# Reading a Nanobody Interface One Mutation at a Time

The target is a transposase IS200-like domain-containing protein from Lentisphaerota; transposases of this family help mobile DNA elements move. The binder is a nanobody, a single antibody domain that usually grips its target through three loops, CDR1 to CDR3. Every structure and every outcome below comes from computation, not from a laboratory measurement, so nothing here shows that any design really binds.

Target sequence: MPDWPHSPVHRLSERGAYMVTSGTYHRELLLNSHRKLTFFQDCLFDISKEFGWNLQAWAVMGNHFHFIASSPENPGNLRTFISKLHTLTSKKFNEMDNSQGRRVWYQYYDSHITYPQSYFARLKYVHNNPAHHGIVPVSEEYDWCSAAWFKRTSDKSFAGTVESFKTDNLNVYDDF

Starting design: EVQLVESGGGLVQAGGSLRLSCVASGITYGLDFVAWYRQPPGNERDWVATILFDRTGYADSVKGRFTVSRDNAKNTLYLQMNSLEPEDTATYYCWDGFLNIWGQGTLVTVSS

Co-folded model of the target and the binder:
């Protein structure tokens, strides 16, 4: 029998806060309706809960998304979580567009957030993402971002802490 | 029901030390995102220190003088405050960032 070279299994072994970014294939603006954006966001909420990931922030754009979440005890299921999210949303979007077999998602990137200051800066980054991309003048006006939820539900002191951090030097993939 | 209760505040002379405690009851997943804030008289709450899983961060005004720590067996968050200055006078609060709940606060007064 020939030996197959095994691709390394990506294993996340550290509990922690993680930032995840993913984009559509060729950066196509495939999430181009309220129905698609809402379907994606609902899937994100349901699947993250299913896999034990607690969402801290999210932004769902026409061709990419970002989220920050705290991991379950064993974060090694992140790959399965994202695969399910991609699969279910791909099937739905292709059904809606009558484009069966179309590749919707390209890949995802994850970052383990190891410092509290980086966590604050990344929360700010995610919440500013709709305004950063020029979709809305303020991110709180965008229904598929956690910015409005954060403003409504977070204590003012914590929100002030998050706002005080700069986002200039973050290593976040956002070439969309 | 989760509750946070701070203790250890009091009156101390400048240059002195205090250790604050925050006992968390009813927490089921540990003290993984917890912080100290302080509210000086007549001001808003200011961030002091955070534990995020196994890492810590400090506000610049307290770095090198304050140490945040925890004991998960006792569900207790600590703030060791050394080289206290009158500007450290405040009500100190603990906060759980995942639950977004606050303790009731403990008053620290640093006299000249």
């Amino acid at each position: 029998m020939p030996d197959w070279p095994h691709s390394p299994v990506h294993r996340l072994s550290e509990r922690g806060a993680y930032m995840v970014t993913s984009g559509t294939y060729h950066r196509e603006l495939l999430l181009n309706s309220h129905r698609k954006l809402t379907f994606f966001q609902d899937c994100l909420f349901d699947i993250s809960k299913e896999f034990g990931w607690n969402l801290q922030a999210w932004a769902v754009m026409g061709n990419h998304f970002h989220f920050i979440a705290s991991s379950p005890e064993n974060p090694g299921n992140l790959r399965t979580f994202i695969s399910k999210l991609h699969t279910l949303t791909s099937k739905k979007f292709n059904e809606m567009d009558n484009s069966q077999g179309r590749r919707v998602w390209y890949q995802y990137y994850d970052s383990h957030i190891t410092y509290p200051q980086s966590y604050f800066a990344r929360l700010k980054y995610v919440h500013n993402n709709p305004a950063h991309h020029g979709i809305v003048p303020v991110s709180e006006e965008y229904d598929w971002c956690s910015a409005a939820w954060f403003k409504r539900t977070s204590d003012k002191s914590f929100a002030g802490t998050v706002e005080s951090f700069k986002t200039d030097n973050l290593n976040v993939y956002d070439d969309f | 029901e989760v509750q946070l209760v701070e203790s250890g505040g009091g009156l101390v002379q400048a240059g002195g030390s205090l250790r604050l405690s925050c006992v968390a009851s009813g927490i089921t997943y540990g003290l993984d995102f917890v912080a100290w804030y302080r509210q000086p008289p007549g001001n808003e709450r200011d961030w002091v220190a955070t534990i995020l899983f196994d890492r810590t961060g400090y506000a610049d005004s307290v770095k090198g003088r304050f140490t945040v720590s925890r004991d998960n067996a006792k569900n207790t968050l600590y703030l060791q405050m050394n080289s206290l200055e009158p500007e450290d006078t405040a009500t100190y609060y603990c906060w759980d960032g995942f639950l977004n709940i606050w303790g009731q606060g403990t008053l620290v007064t640093v006299s000249s």

Residues are numbered sequentially along each chain as shown, not by an antibody numbering scheme.

In the starting model, the binder sits across two target helices and the loops beside them. CDR2 covers one edge: binder L52 rests on target P116 and Y119, T50 on P116, and F53 on R15, G16 and A17. In CDR1, D32 forms a salt bridge with target R15, while F33 lies against Y119, F120 and F158. From CDR3, W95 meets F158, F98 meets S70, and N100 hydrogen-bonds to the backbone of T153. The framework joins in too: W47 covers Q117, F120, T161 and F165, Y37 reaches S157 and T161, and W102 contacts D155 and S157.

Each trial changes the running best, which is replaced only when a variant outperforms it.

## Trial 1: L52→M

What happens when L52, in the middle of CDR2, becomes methionine, another hydrophobic residue?

Result: The variant scores below the starting design, which remains the running best. L52 rests on target P116 and Y119, but the model finds no reliable placement for M52. Methionine is longer and more flexible than leucine, so it may fill this greasy spot less neatly.

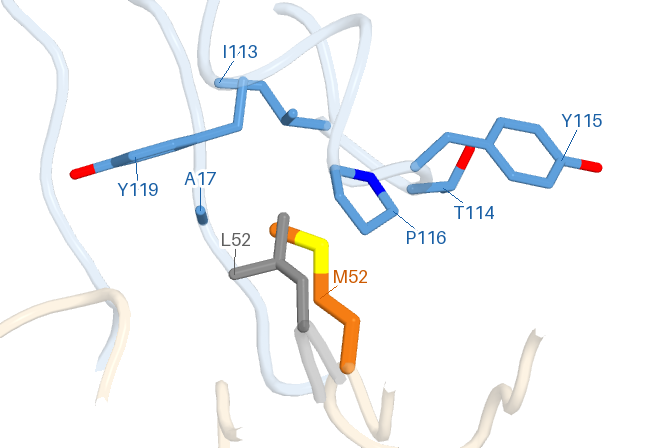
Close-up of L52→M, with the old side chain in gray, the new one in orange and target residues A17, I113, T114, Y115, P116 and Y119 in blue. Throughout, dashed lines are the polar contacts of just the one model drawn; only those that persist from model to model count as bonds in the text.

## Trial 2: F33→N and Y58→T

Can two aromatic residues, F33 in CDR1 and Y58 at the end of CDR2, give way to smaller polar ones?

Result: The double mutant outperforms the starting design in silico and becomes the running best. The contacts do not explain why. F33 lies against target Y119, F120 and F158, whereas N33 only grazes Y119; residue 58 makes slight contact with Q117 before and after. The two mutations arrive together, so neither can claim the gain.

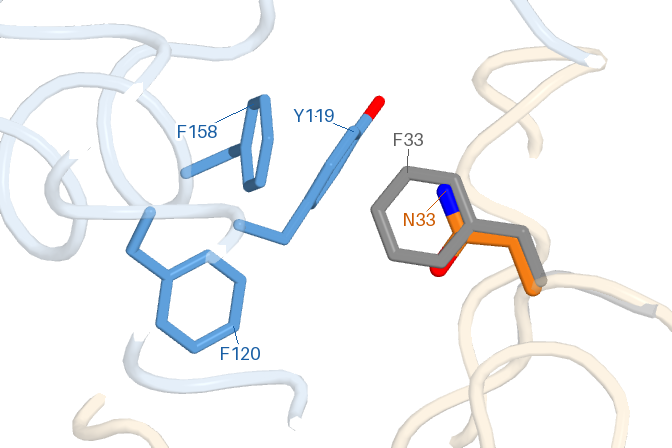
Close-up of F33→N with target residues Y119, F120 and F158.

## Trial 3: D32→N and G57→A

How does the interface respond when D32 in CDR1 loses its charge and G57 in CDR2 gains a methyl group?

Result: The modelled interface deteriorates sharply, and the running best stays. D32 pairs with target R15 through a salt bridge, and G57 sits lightly beside P116 and Q117. Neither new residue is placed with confidence. Asparagine cannot supply the negative charge that suits R15, which may contribute, but this pair does not separate that loss from the effect of alanine.

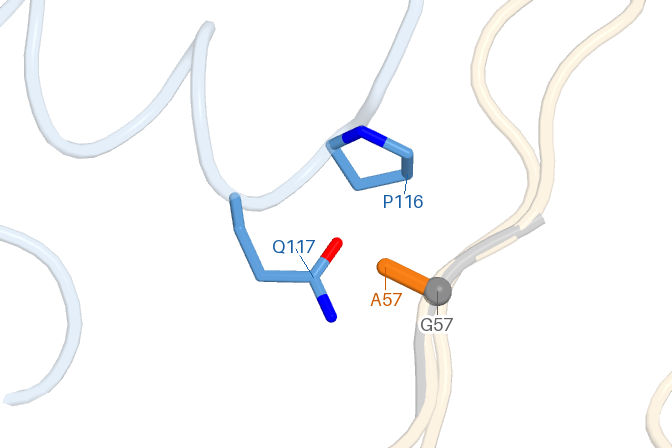
Close-up of G57→A, the variant laid onto the earlier design's pose, with target residues P116 and Q117.

## Trial 4: L52→I

Does isoleucine, with the same number of atoms as leucine but a different branching, serve at position 52?

Result: It underperforms by a wide margin, so leucine is kept in the running best. The contacts of L52 with target P116 and Y119 have no dependable counterpart for I52. Since the two residues are equally greasy, side-chain shape is the likelier issue.

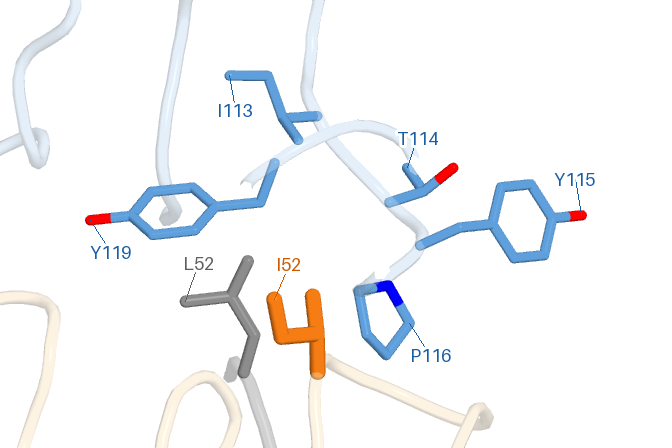
Close-up of L52→I with target residues I113, T114, Y115, P116 and Y119.

## Trial 5: D32→S and N33→F

What if CDR1 trades its aspartate for serine while phenylalanine returns at position 33?

Result: The variant is roughly level with the running best and does not replace it. S32 exchanges the salt bridge with target R15 for a hydrogen bond, and F33 regains broad contact with Y119 and F158. One possible reading is that the added aromatic contact offsets the weaker polar one, though the paired mutations leave this unproven.

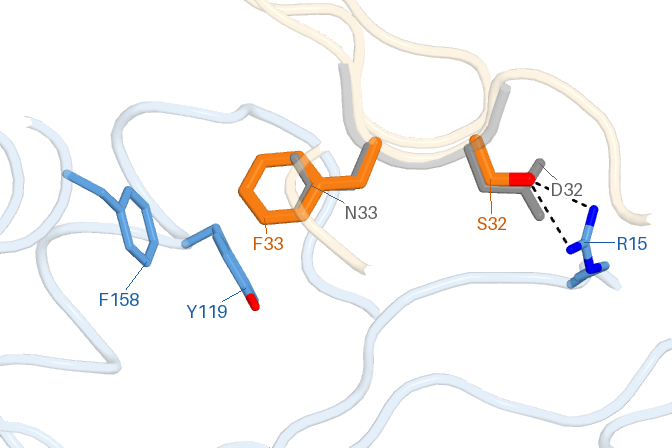
Close-up of N33→F and D32→S with target residues R15, Y119 and F158.

## Trial 6: D32→H and W95→Y

Can histidine stand in for D32 while tyrosine replaces the CDR3 tryptophan W95?

Result: The predicted interface scores far below the running best, which is unchanged. D32 offers target R15 a salt bridge and W95 lies on F158; the model places neither replacement reliably. Histidine lacks aspartate's negative charge, and tyrosine has a smaller aromatic surface than tryptophan. Either loss could matter, and the trial cannot apportion the blame.

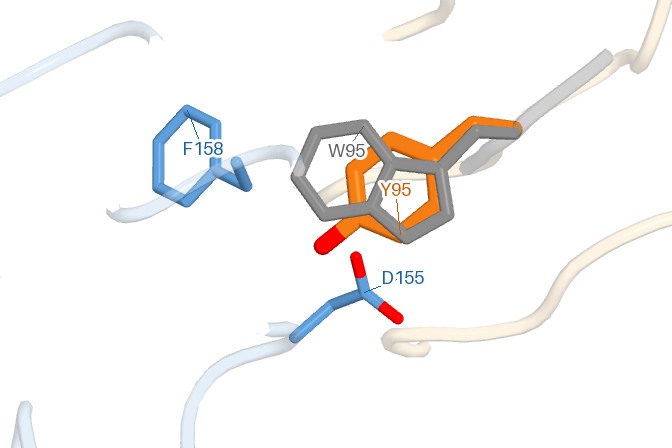
Close-up of W95→Y, the variant laid onto the earlier design's pose, with target residues D155 and F158.

## Trial 7: L52→V and N100→R

What follows from shortening L52 to valine and, in CDR3, turning N100 into a large, charged arginine?

Result: This pair falls far short of the running best and is set aside. L52 has been covering target P116 and Y119, and N100 has been hydrogen-bonding to the backbone of T153. No trustworthy contacts emerge for V52 or R100. Valine is smaller than leucine and arginine much bulkier than asparagine, so a poor fit at either site is plausible.

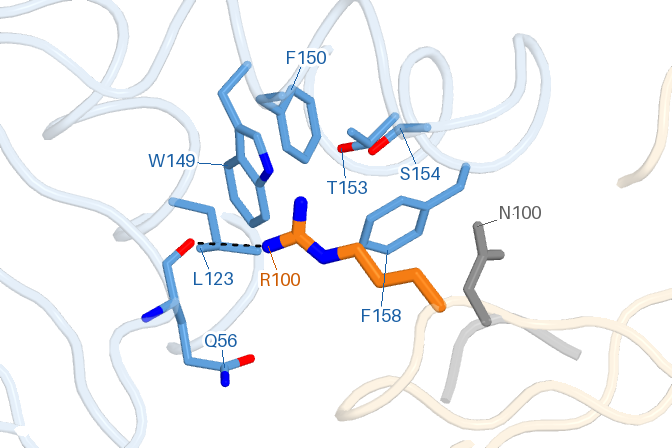
Close-up of N100→R with target residues Q56, L123, W149, F150, T153, S154 and F158.

## Trial 8: T56→P

Is proline acceptable at T56, near the tip of CDR2?

Result: Yes, in the model: the variant scores above its parent and becomes the running best. Residue 56 itself hardly changes its contacts, with T56 brushing target Y115 and P116 and P56 brushing P116. Nearby, binder R55 gains a salt bridge with E14 but gives up its contact with Y115. These mixed shifts do not clearly account for the improvement.

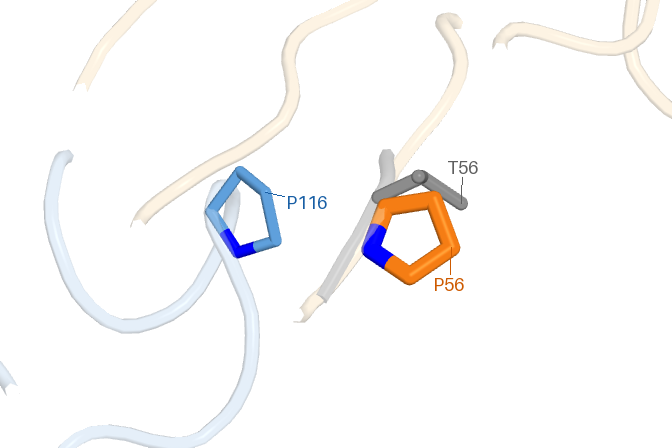
Close-up of T56→P with target residue P116.

## Trial 9: F53→I

Does F53 in CDR2 need its aromatic ring, or will a branched aliphatic side chain do?

Result: The modelled interface deteriorates severely, and F53 stays in the running best. The phenylalanine spreads over target R15, G16, A17 and S70, while I53 keeps only R15 and G16. Binder R45 picks up a contact with S157, evidently without making up the difference. The smaller, non-aromatic side chain probably covers too little of this surface.

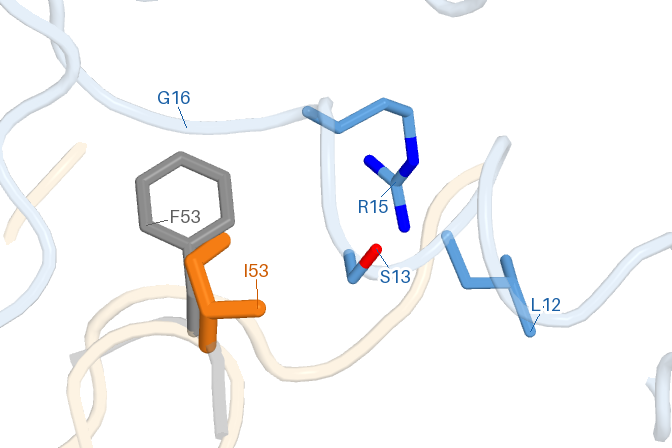
Close-up of F53→I, the old binder laid onto the new pose, with target residues L12, S13, R15 and G16.

## Trial 10: Y29→S and R55→N

What changes when Y29 in CDR1 becomes serine and R55 in CDR2 becomes asparagine?

Result: The double mutant outperforms its parent and is the new running best. Position 29 has no steady target contact in either version. R55 holds a salt bridge with target E14 and touches T114; N55 gives up that charge pair, hydrogen-bonds to the backbone of T114 and rests on T114 and Y115. The compact polar side chain may suit this loop better, but Y29→S could also contribute.

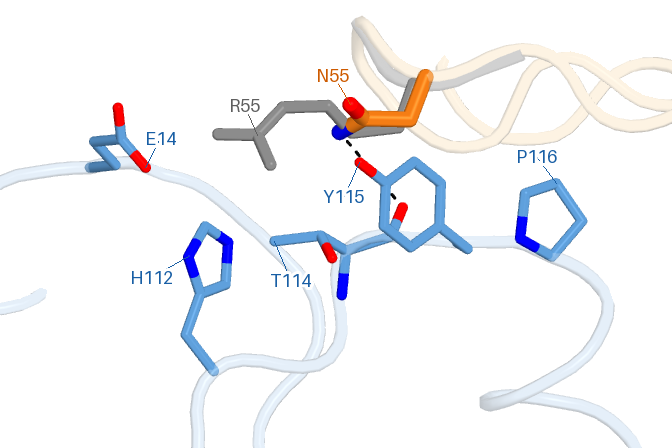
Close-up of R55→N with target residues E14, H112, T114, Y115 and P116.

## Trial 11: D32→W

Can a large aromatic residue replace the acid at D32 in CDR1, with nothing else altered?

Result: The variant scores below the running best, so D32 is retained. W32 still lies against target R15, but the salt bridge is gone. Contact alone seems a poor substitute for a negative charge facing a positive one.

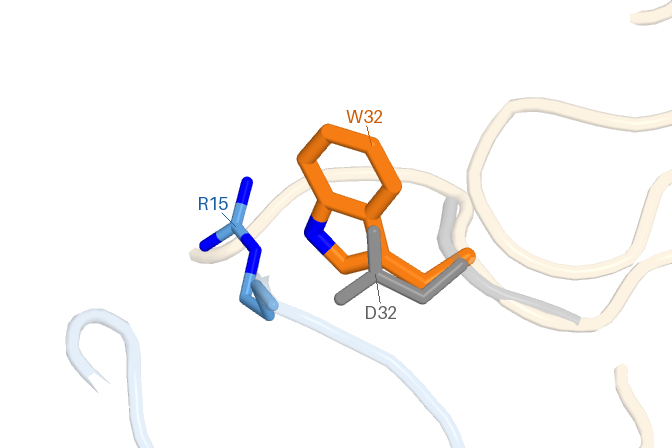
Close-up of D32→W with target residue R15.

## Trial 12: T58→S

Does T58, at the end of CDR2, depend on its methyl group?

Result: The two versions are nearly indistinguishable in silico, and the running best keeps T58. In both, the backbone of residue 58 hydrogen-bonds to target Q117. Because that bond does not use the side chain, a small trim would be expected to matter little.

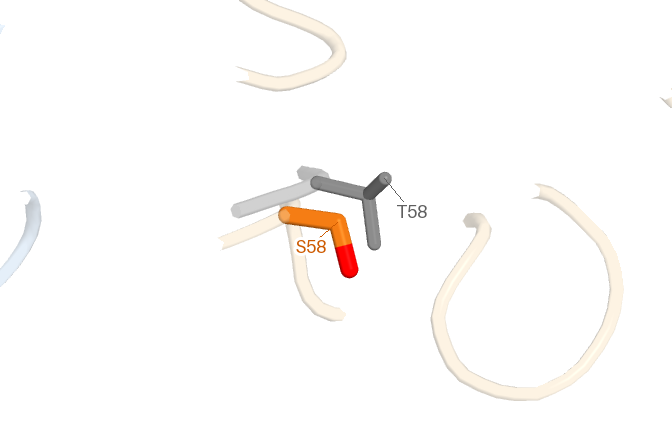
Close-up of T58→S, with no target residue close enough to be drawn.

## Trial 13: P56→W

How does the tip of CDR2 take a very large side chain in place of P56?

Result: The outcome is about even, and the running best keeps proline. P56 and W56 alike touch target Y115 and P116 only lightly. The tryptophan's extra surface apparently finds little of the target to cover.

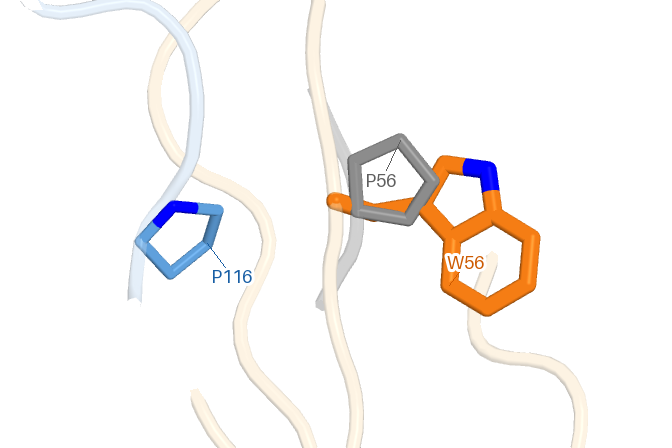
Close-up of P56→W with target residue P116.

## Trial 14: L52→T

Can position 52 accept threonine, which is smaller and more polar than leucine?

Result: The variant falls far below the running best, and L52 remains. T52 touches target T114, Y115 and P116 but loses Y119. Elsewhere, new polar links form, including salt bridges from binder E44 to K156 and R45 to D155, while W47 and the backbone of T58 lose Q117 and F53 loses S70. Threonine probably offers too little greasy surface here, and the new charge pairs do not rescue the score.

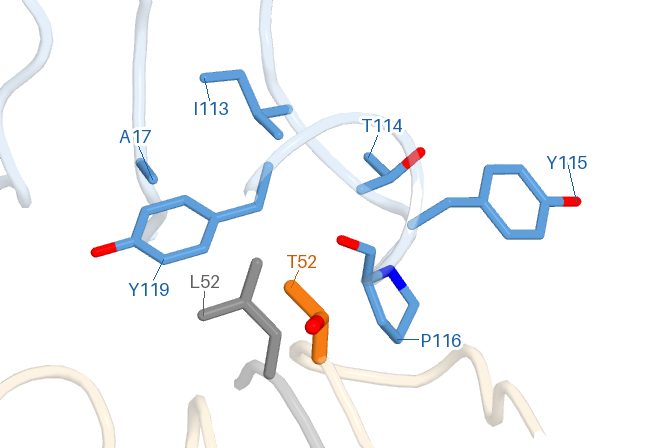
Close-up of L52→T with target residues A17, I113, T114, Y115, P116 and Y119.

## Trial 15: G57→V

Is there room for a branched side chain at G57 in CDR2?

Result: The modelled interface deteriorates greatly, and the running best keeps its glycine. V57 makes fuller contact with target P116 and Q117 than G57 does, yet W47 and the backbone of T58 lose Q117, and F53 loses S70. The added bulk may be disturbing better-placed neighbours.

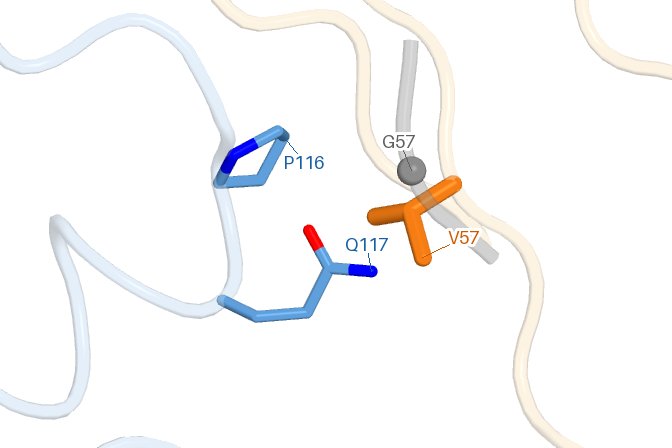
Close-up of G57→V with target residues P116 and Q117.

## The final design

The best design overall is the one carried forward from trial 10. It differs from the start by Y29→S, F33→N, R55→N, T56→P and Y58→T, and it scores far above it, with a confidently modelled interface.

Final design: EVQLVESGGGLVQAGGSLRLSCVASGITSGLDNVAWYRQPPGNERDWVATILFDNPGTADSVKGRFTVSRDNAKNTLYLQMNSLEPEDTATYYCWDGFLNIWGQGTLVTVSS

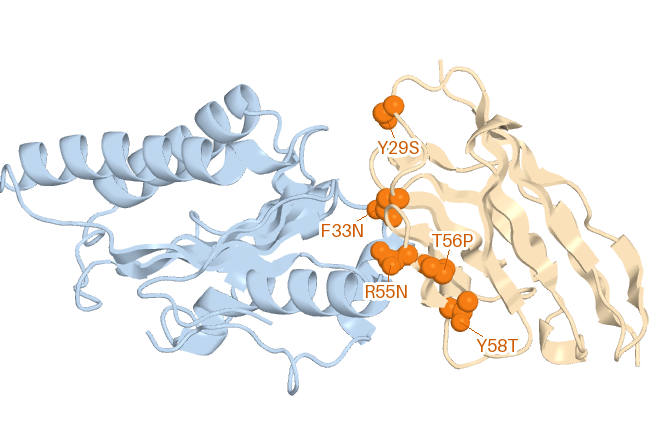
The whole final complex, with the target in pale blue, the binder in pale orange and the side chains that differ from the start as orange spheres.

## What this target wants from a binder

The predictions favor a greasy, closely fitted CDR2. Leucine at position 52 suits target P116 and Y119: methionine, isoleucine and threonine each score lower on their own, and valine fails alongside another mutation. Position 53 favors phenylalanine over isoleucine, for its reach across R15, G16, A17 and S70. Position 57 favors glycine; valine is clearly unfavorable, while the evidence against alanine comes from a pair.

At position 32, a negative charge facing target R15 looks best. Tryptophan alone scores lower, and asparagine and histidine appear in poor pairs. Serine holds level when phenylalanine accompanies it, so the charge may not be indispensable.

Other positions are more forgiving. Position 56 accepts proline or tryptophan about equally, and position 58 accepts threonine or serine. Asparagine at 55 looks promising beside T114 and Y115, and asparagine at 33 belongs to a successful pair, but neither is proven alone. W47, W95 and W102 supply broad aromatic contacts in the final model; W95 is tested only in a pair, and the other two not at all, so keeping them is a cautious choice. Above all, the predictions warn against judging a mutation by its own new contacts: those of V57 come with losses at neighbouring residues.